The target is a DUF5615 domain-containing protein from the TACK group, or possibly one domain of it: MLDENIPKLVKNFLESKGYTVEYSPKGVKNSELASLVLSKGYILLTRDYDFANTILFPPKQFHGIIVLHIHPPKAERLIEEMESLLAKVKDYEGKLLIIKDGALEIIEDRS

The starting binder is an antibody Fv with heavy and light variable domains: VH: QVQLQQPGAELVQPGTSVRLSCKASGYTSRYLDMHWVKQRPGQGLEWIGEIYIEFDTRNYNEKFKTKATLTVDKSSSTAYMQLSSLTSEDSAVYYCTRDDGDTGAFDYWGQGTLVTVSA VL: DIQMTQSPASLSASVGETVTITCRASGNTSNFFAWYQQKQGKSPQLLVYNANNLADGVPSRFSGSESGTQYSLKINSLQPEDFGSYYCQHQYGDIDTFGSGTKLELK

The site spans two helical stretches of the target, Lys8 to Ser16 and Ala75 to Glu83, and nearby loop residues including Glu4, Pro7, Tyr23, Lys26 and Lys74. Binder residues carry the prefix H: or L: for the heavy or light chain, target residues carry none, and numbering is sequential along each chain. All structures and outcomes here are computed, and none has been confirmed by experiment.

At the outset, aromatic side chains of the heavy chain lie against the helices, while several acidic groups pair with Lys8. The light chain reaches Lys8, Lys11, Tyr23 and Lys26. Each step makes one mutation in the parent sequence, meaning the best design so far, and is judged against it.

The first step changes H:tyrosine 52 to leucine in CDR-H2, where the tyrosine packs against Leu9 and Asn12 and hydrogen bonds to the latter. The mutation is predicted to be harmless but brings no clear gain, so the parent sequence stays. Leucine keeps only the packing on Asn12, which suggests that the ring and its hydrogen bond are dispensable.

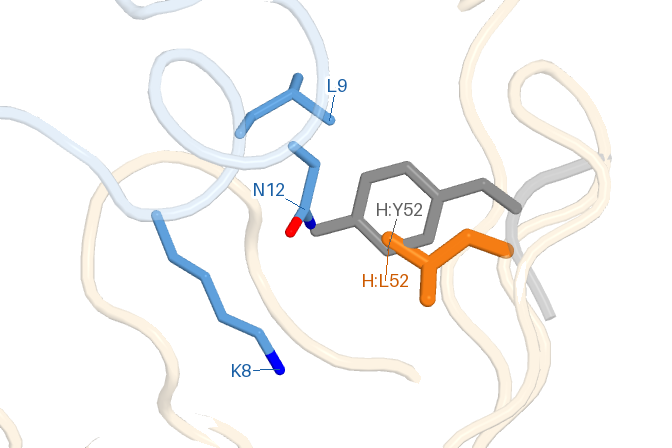
H:Tyr52 to leucine near Lys8, Leu9 and Asn12, with the old side chain in gray, the new one in orange and target residues in blue. Throughout, dashed lines are the polar contacts of just the one model drawn; the text follows the consensus of the predictions, so the two can differ.

In CDR-L1, the next step takes L:asparagine 31 to lysine. The asparagine only grazes Glu4 and Lys26. The calculation disfavors the change, and it is dropped. The mutant cannot be placed on the target with confidence, so its contacts offer no explanation, and repulsion from Lys26 is only a conjecture.

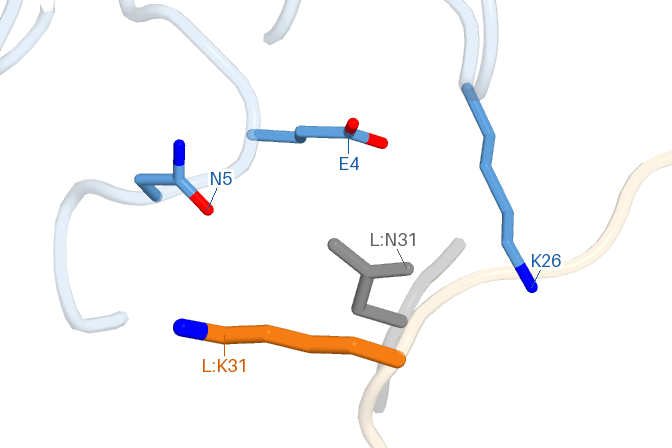
L:Asn31 to lysine, shown with Glu4, Asn5 and Lys26.

H:tyrosine 52 to valine again replaces the ring that rests on Leu9 and hydrogen bonds to Asn12. This is a predicted gain, and the mutant becomes the parent sequence. Valine packs on Asn12, and H:Asp33 gains a hydrogen bond to the same residue. H:Arg30 trades its salt bridge with Glu83 for one with Glu80 and adds a backbone hydrogen bond to Glu76. A side chain shorter than tyrosine or leucine may let its neighbors settle better against the helices.

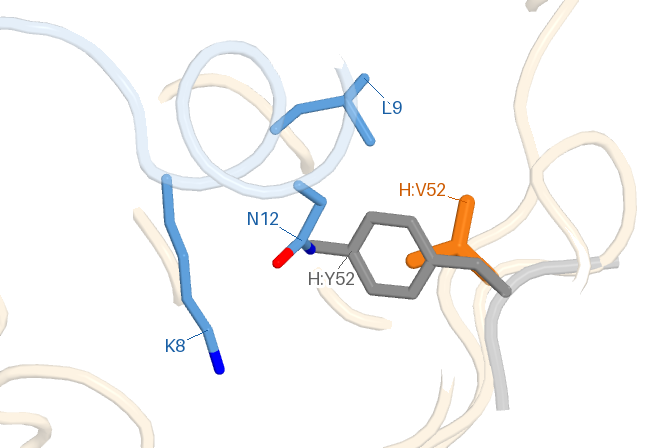
H:Tyr52 to valine, shown with Lys8, Leu9 and Asn12.

Next comes L:phenylalanine 32 to arginine in CDR-L1, where the ring now packs on Pro7. The calculation favors it, and the arginine joins H:Val52 in the parent sequence. It forms a salt bridge with Glu4, hydrogen bonds to that residue's backbone and packs on Tyr23. A long cationic side chain seems suited to a spot that offers both an acid and an aromatic surface. Elsewhere, H:Arg30 returns from Glu80 to Glu83, H:Asp33 releases Asn12, and L:Asp96 loses a salt bridge with Lys8.

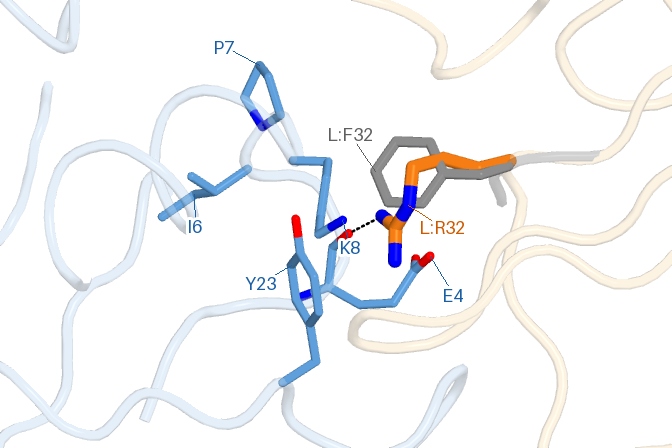
L:Phe32 to arginine among Glu4, Ile6, Pro7, Lys8 and Tyr23.

H:phenylalanine 55 to tyrosine adds a hydroxyl to a CDR-H2 ring that lies across Leu9, Asn12, Phe13 and Ser16. The result is a predicted loss, and phenylalanine stays. Tyrosine keeps Phe13 and Ser16 but leaves Leu9 and Asn12, and H:Asp102 loses its salt bridge with Lys74. The polar hydroxyl is probably hard to accommodate on this partly hydrophobic patch.

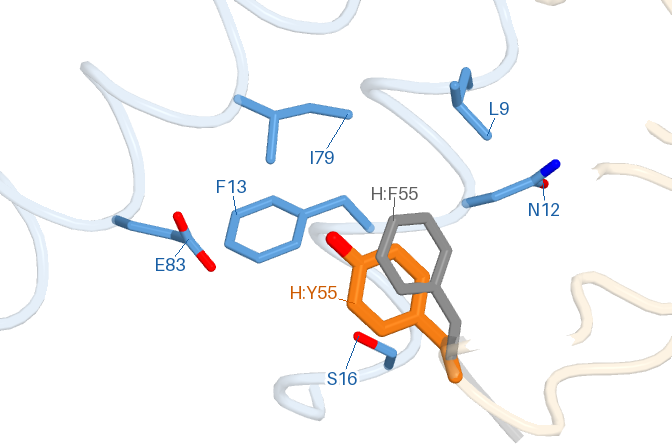
H:Phe55 to tyrosine, with Leu9, Asn12, Phe13, Ser16, Ile79 and Glu83.

L:asparagine 31 to glycine removes a side chain that, in the present parent sequence, hydrogen bonds to Lys26. The mutation is strongly disfavored and is discarded. Glycine makes no lasting contact, L:Arg32 loses its salt bridge with Glu4 and its packing on Tyr23, and framework residue L:Glu66 parts from Lys26. New contacts with Lys8 and Glu4 elsewhere do not compensate. Besides giving up the hydrogen bond, glycine may make the loop too flexible.

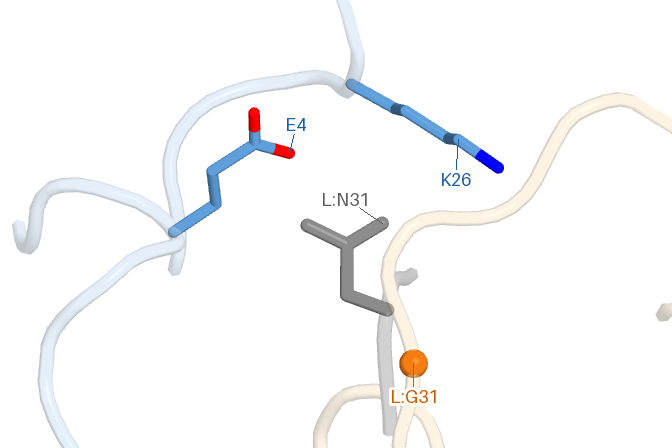
L:Asn31 to glycine, shown with Glu4 and Lys26.

The following step, H:phenylalanine 55 to glycine, takes away the ring that covers the helix from Leu9 to Ser16. A large predicted loss follows, and the parent sequence stands. Glycine scarcely reaches Ser16, H:Thr57 no longer packs there, and the H:Asp102 salt bridge with Lys74 disappears. The likely cost is the nonpolar surface left uncovered.

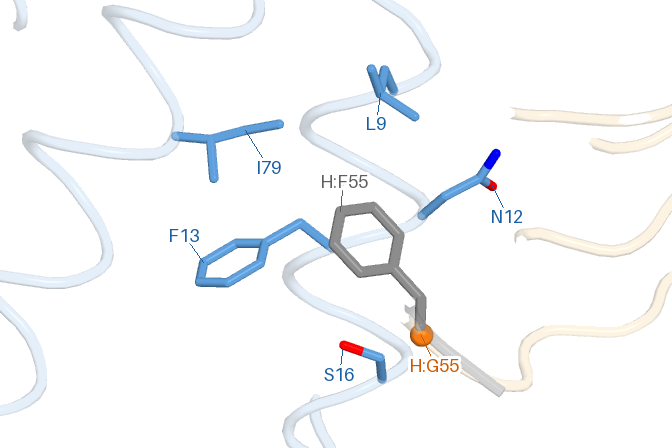
H:Phe55 to glycine, with Leu9, Asn12, Phe13, Ser16 and Ile79.

In CDR-L3, L:glutamine 91 to threonine shortens a residue that packs against Lys8. This is predicted to be very harmful and is not kept. Threonine makes only glancing contact with the lysine, and L:Arg32 loses its salt bridge with Glu4. Although L:Asp96 now pairs with Lys8, that does not appear to replace the reach of glutamine.

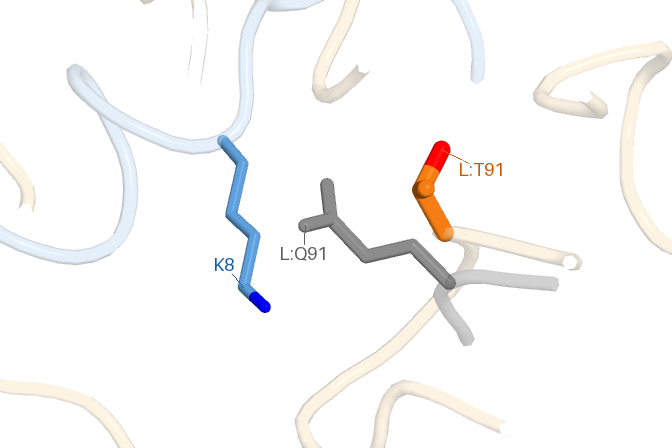
L:Gln91 to threonine beside Lys8.

H:aspartate 102 to alanine removes a CDR-H3 carboxylate that pairs with Lys74 and hydrogen bonds to the backbone of Ala75. The calculation disfavors the mutation, so aspartate remains. Alanine merely brushes Pro7 and Lys8. Some heavy-chain contacts appear, but the links from H:Arg30 to Glu83 and L:Asn31 to Lys26 go, as does the L:Arg32 salt bridge. The carboxylate plausibly anchors this end of the helix in a way a methyl group cannot.

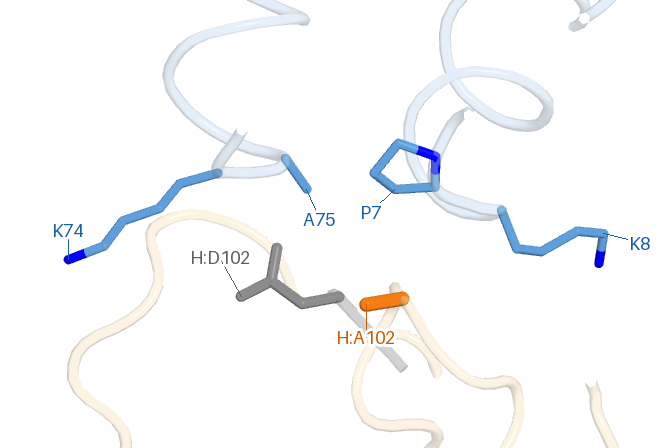
H:Asp102 to alanine, with Pro7, Lys8, Lys74 and Ala75.

L:serine 30 to glutamine enlarges a CDR-L1 residue that has only faint contact with Glu4 and Lys26. The predicted loss is large, and serine is retained. Glutamine packs on Glu4, but L:Asn31 loses Lys26, and L:Arg32 loses both its salt bridge and its packing on Tyr23. The added contact seems to come at the expense of its neighbors.

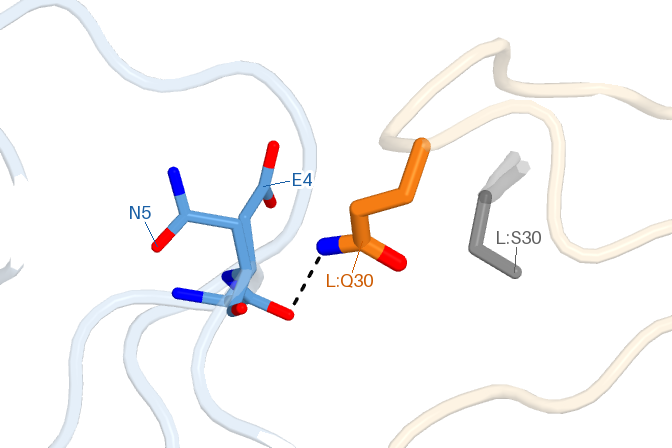
L:Ser30 to glutamine near Glu4 and Asn5, with the old binder laid onto the new pose.

L:asparagine 31 to glutamine lengthens the hydrogen-bond partner of Lys26 by one methylene. The change is predicted to be harmful and is set aside. Glutamine finds no stable contact with the target, although it carries the same amide. The bond to Lys26 apparently depends on side-chain length as well as chemistry.

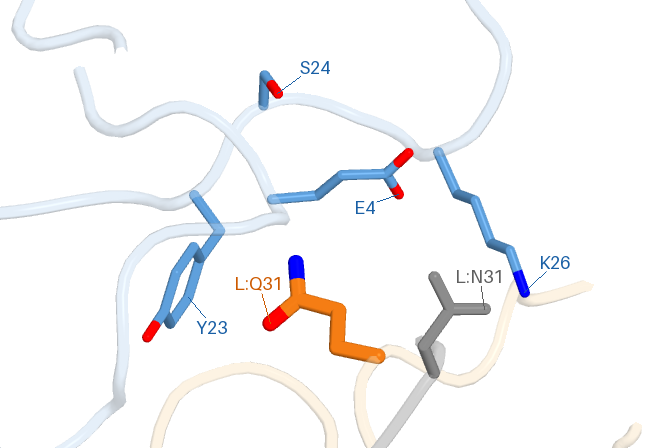
L:Asn31 to glutamine, with Glu4, Tyr23, Ser24 and Lys26.

L:aspartate 94 to glutamate makes a similar extension in CDR-L3, where the aspartate pairs with Lys11 and lies near the like charge of Glu15. The calculation strongly disfavors it, leaving the parent sequence unchanged. Glutamate has the same two relationships, so local contacts do not explain the result. The losses appear in CDR-L1, where L:Asn31 releases Lys26 and L:Arg32 gives up its salt bridge and Tyr23 packing, perhaps because the light chain shifts.

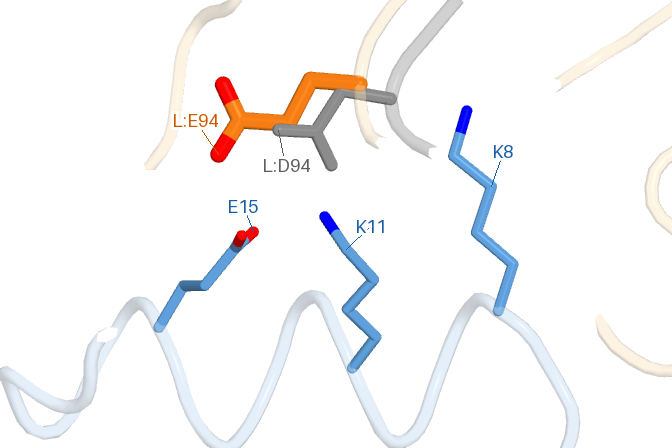
L:Asp94 to glutamate, with Lys8, Lys11 and Glu15.

H:glycine 101 to tryptophan puts a large ring into CDR-H3 at a position in light contact with Pro7, Lys8, Leu9 and Ala75. The outcome is a large predicted loss, and glycine stays. Tryptophan packs on Leu9, Ala75 and Glu76 and makes a backbone-to-backbone hydrogen bond with Lys8, yet H:Asp102 loses Lys74 and L:Asn31 loses Lys26. Its bulk may displace existing interactions, or the loop may need a conformation that suits glycine.

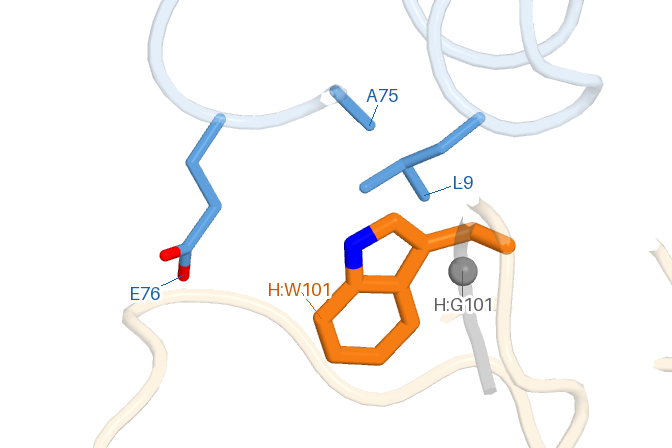
H:Gly101 to tryptophan, with Leu9, Ala75 and Glu76.

In CDR-H1, H:tyrosine 31 to arginine replaces a ring packed against Leu9, Glu76 and Ile79. The mutation is disfavored by the calculation and is not carried forward. Arginine keeps Ile79 and pairs with Glu83, but H:Arg30 loses that same partner and L:Arg32 loses its salt bridge. In effect, the binder seems to give up packing for an ion pair it already had.

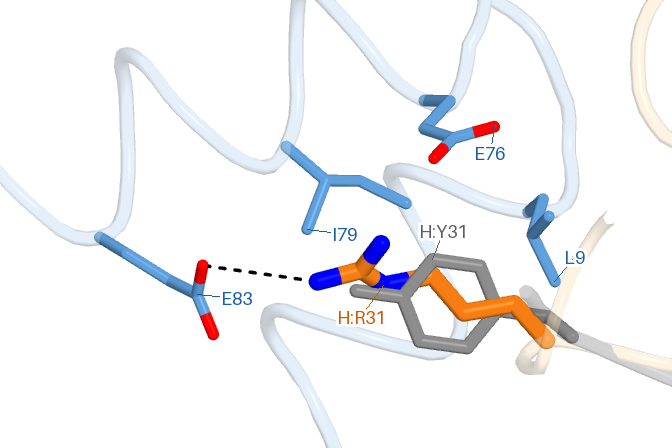
H:Tyr31 to arginine, with Leu9, Glu76, Ile79 and Glu83.

H:phenylalanine 55 to leucine exchanges the ring on Leu9, Asn12, Phe13 and Ser16 for an aliphatic group. The mutation is predicted to be neutral, so the parent sequence keeps phenylalanine. Leucine holds all of these contacts except Leu9. Taken with tyrosine and glycine, this suggests a need for nonpolar bulk, aromatic or not. The L:Arg32 salt bridge also disappears here, so its absence alone cannot account for the losses in other steps.

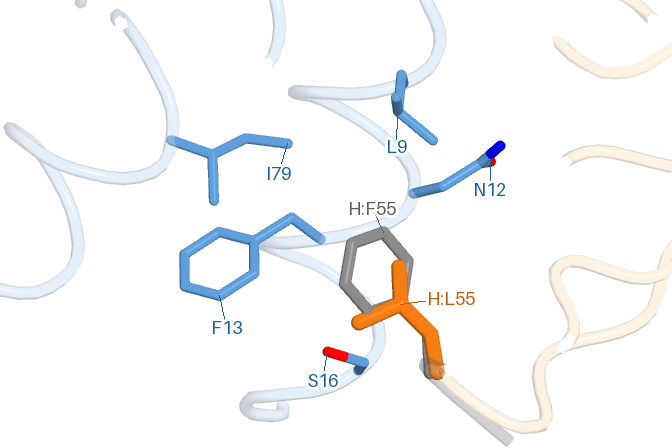
H:Phe55 to leucine, with Leu9, Asn12, Phe13, Ser16 and Ile79.

L:serine 30 to tyrosine places a ring where serine just skirts Glu4 and Lys26. It is predicted to be very harmful and is discarded. Tyrosine only brushes Glu4, Pro25 and Lys26, while the salt bridges of L:Arg32 and L:Glu66 break and H:Phe55 leaves Leu9. The extra volume appears to disturb the fit without finding a surface to rest on.

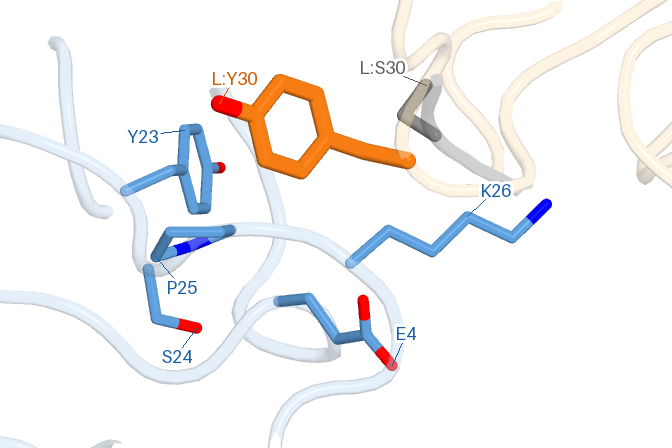
L:Ser30 to tyrosine, with Glu4, Tyr23, Ser24, Pro25 and Lys26.

L:aspartate 94 to alanine removes both the salt bridge with Lys11 and the charge close to Glu15. This is a predicted loss, and aspartate is kept. Alanine hardly contacts Lys11, and L:Asn31 loses Lys26, though H:Asp33 and H:Asp99 gain links to Asn12 and Lys8, respectively. The ion pair probably outweighs the nearby repulsion, but the glutamate result implies that it must come from a short side chain.

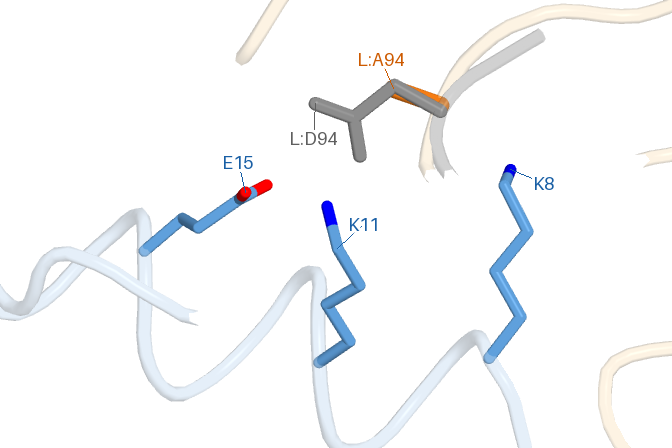
L:Asp94 to alanine, with Lys8, Lys11 and Glu15.

L:serine 30 to asparagine modestly enlarges the residue lying at the fringe of Glu4 and Lys26. The calculation strongly disfavors it, and serine remains. Asparagine only grazes Lys26, and L:Asn31 and L:Arg32 lose the same contacts as with glutamine. All the larger residues tried here fare poorly, which suggests that serine's small size helps the loop sit correctly.

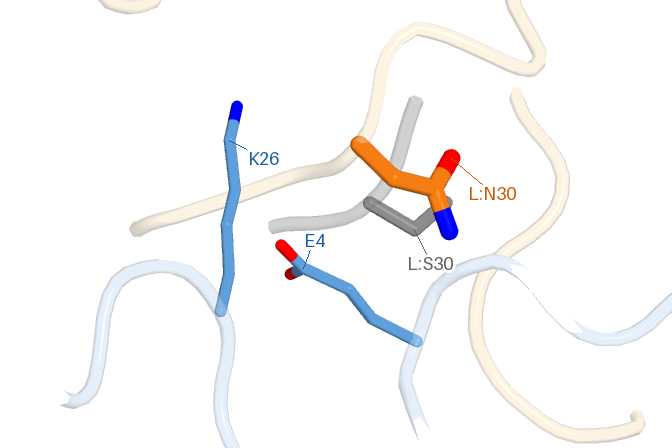
L:Ser30 to asparagine, shown with Glu4 and Lys26.

The best design overall carries H:tyrosine 52 to valine and L:phenylalanine 32 to arginine. The calculation favors it over the start by a wide margin, although its predicted interface is only moderately confident.

Its sequence is: VH: QVQLQQPGAELVQPGTSVRLSCKASGYTSRYLDMHWVKQRPGQGLEWIGEIVIEFDTRNYNEKFKTKATLTVDKSSSTAYMQLSSLTSEDSAVYYCTRDDGDTGAFDYWGQGTLVTVSA VL: DIQMTQSPASLSASVGETVTITCRASGNTSNRFAWYQQKQGKSPQLLVYNANNLADGVPSRFSGSESGTQYSLKINSLQPEDFGSYYCQHQYGDIDTFGSGTKLELK

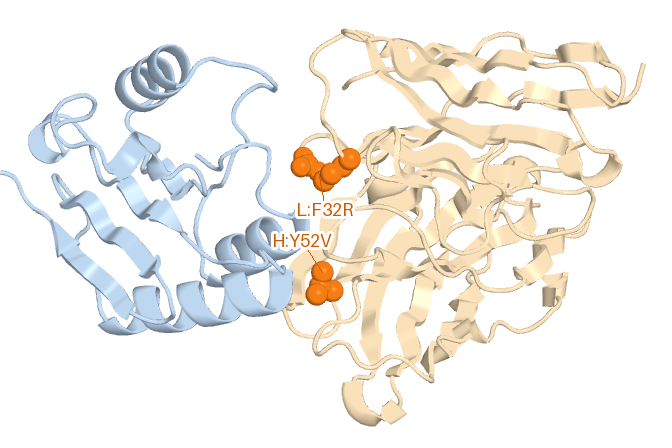
The whole final complex, with the target in pale blue, the binder in pale orange and the side chains that differ from the start as orange spheres.

Against this target, the predictions favor nonpolar packing on the helices, bordered by polar contacts of the right reach. H:Tyr31 covers Leu9, Glu76 and Ile79, a compact valine at H:52 sits on Leu9 and Asn12, and phenylalanine or leucine at H:55 covers the surface around Phe13. Around them, the favored partners are L:Arg32 for Glu4 and Tyr23, L:Asn31 for Lys26, L:Gln91 for Lys8, L:Asp94 for Lys11, and H:Asp102 for Lys74 and the Ala75 backbone. The salt bridges from H:Arg30 to Glu83, H:Glu50 to Lys8 and L:Glu66 to Lys26 complete the modelled interface, but no step tests them directly.

The predictions argue against enlarging L:Ser30, putting tryptophan at H:101 or arginine at H:31, and either adding a hydroxyl or removing the side chain at H:55. They also disfavor shortening L:Gln91, stripping the carboxylate from L:Asp94 or H:Asp102, and replacing L:Asn31 or L:Asp94 even with a closely related longer residue. A new contact is expected to help only if the surrounding interface can accommodate it.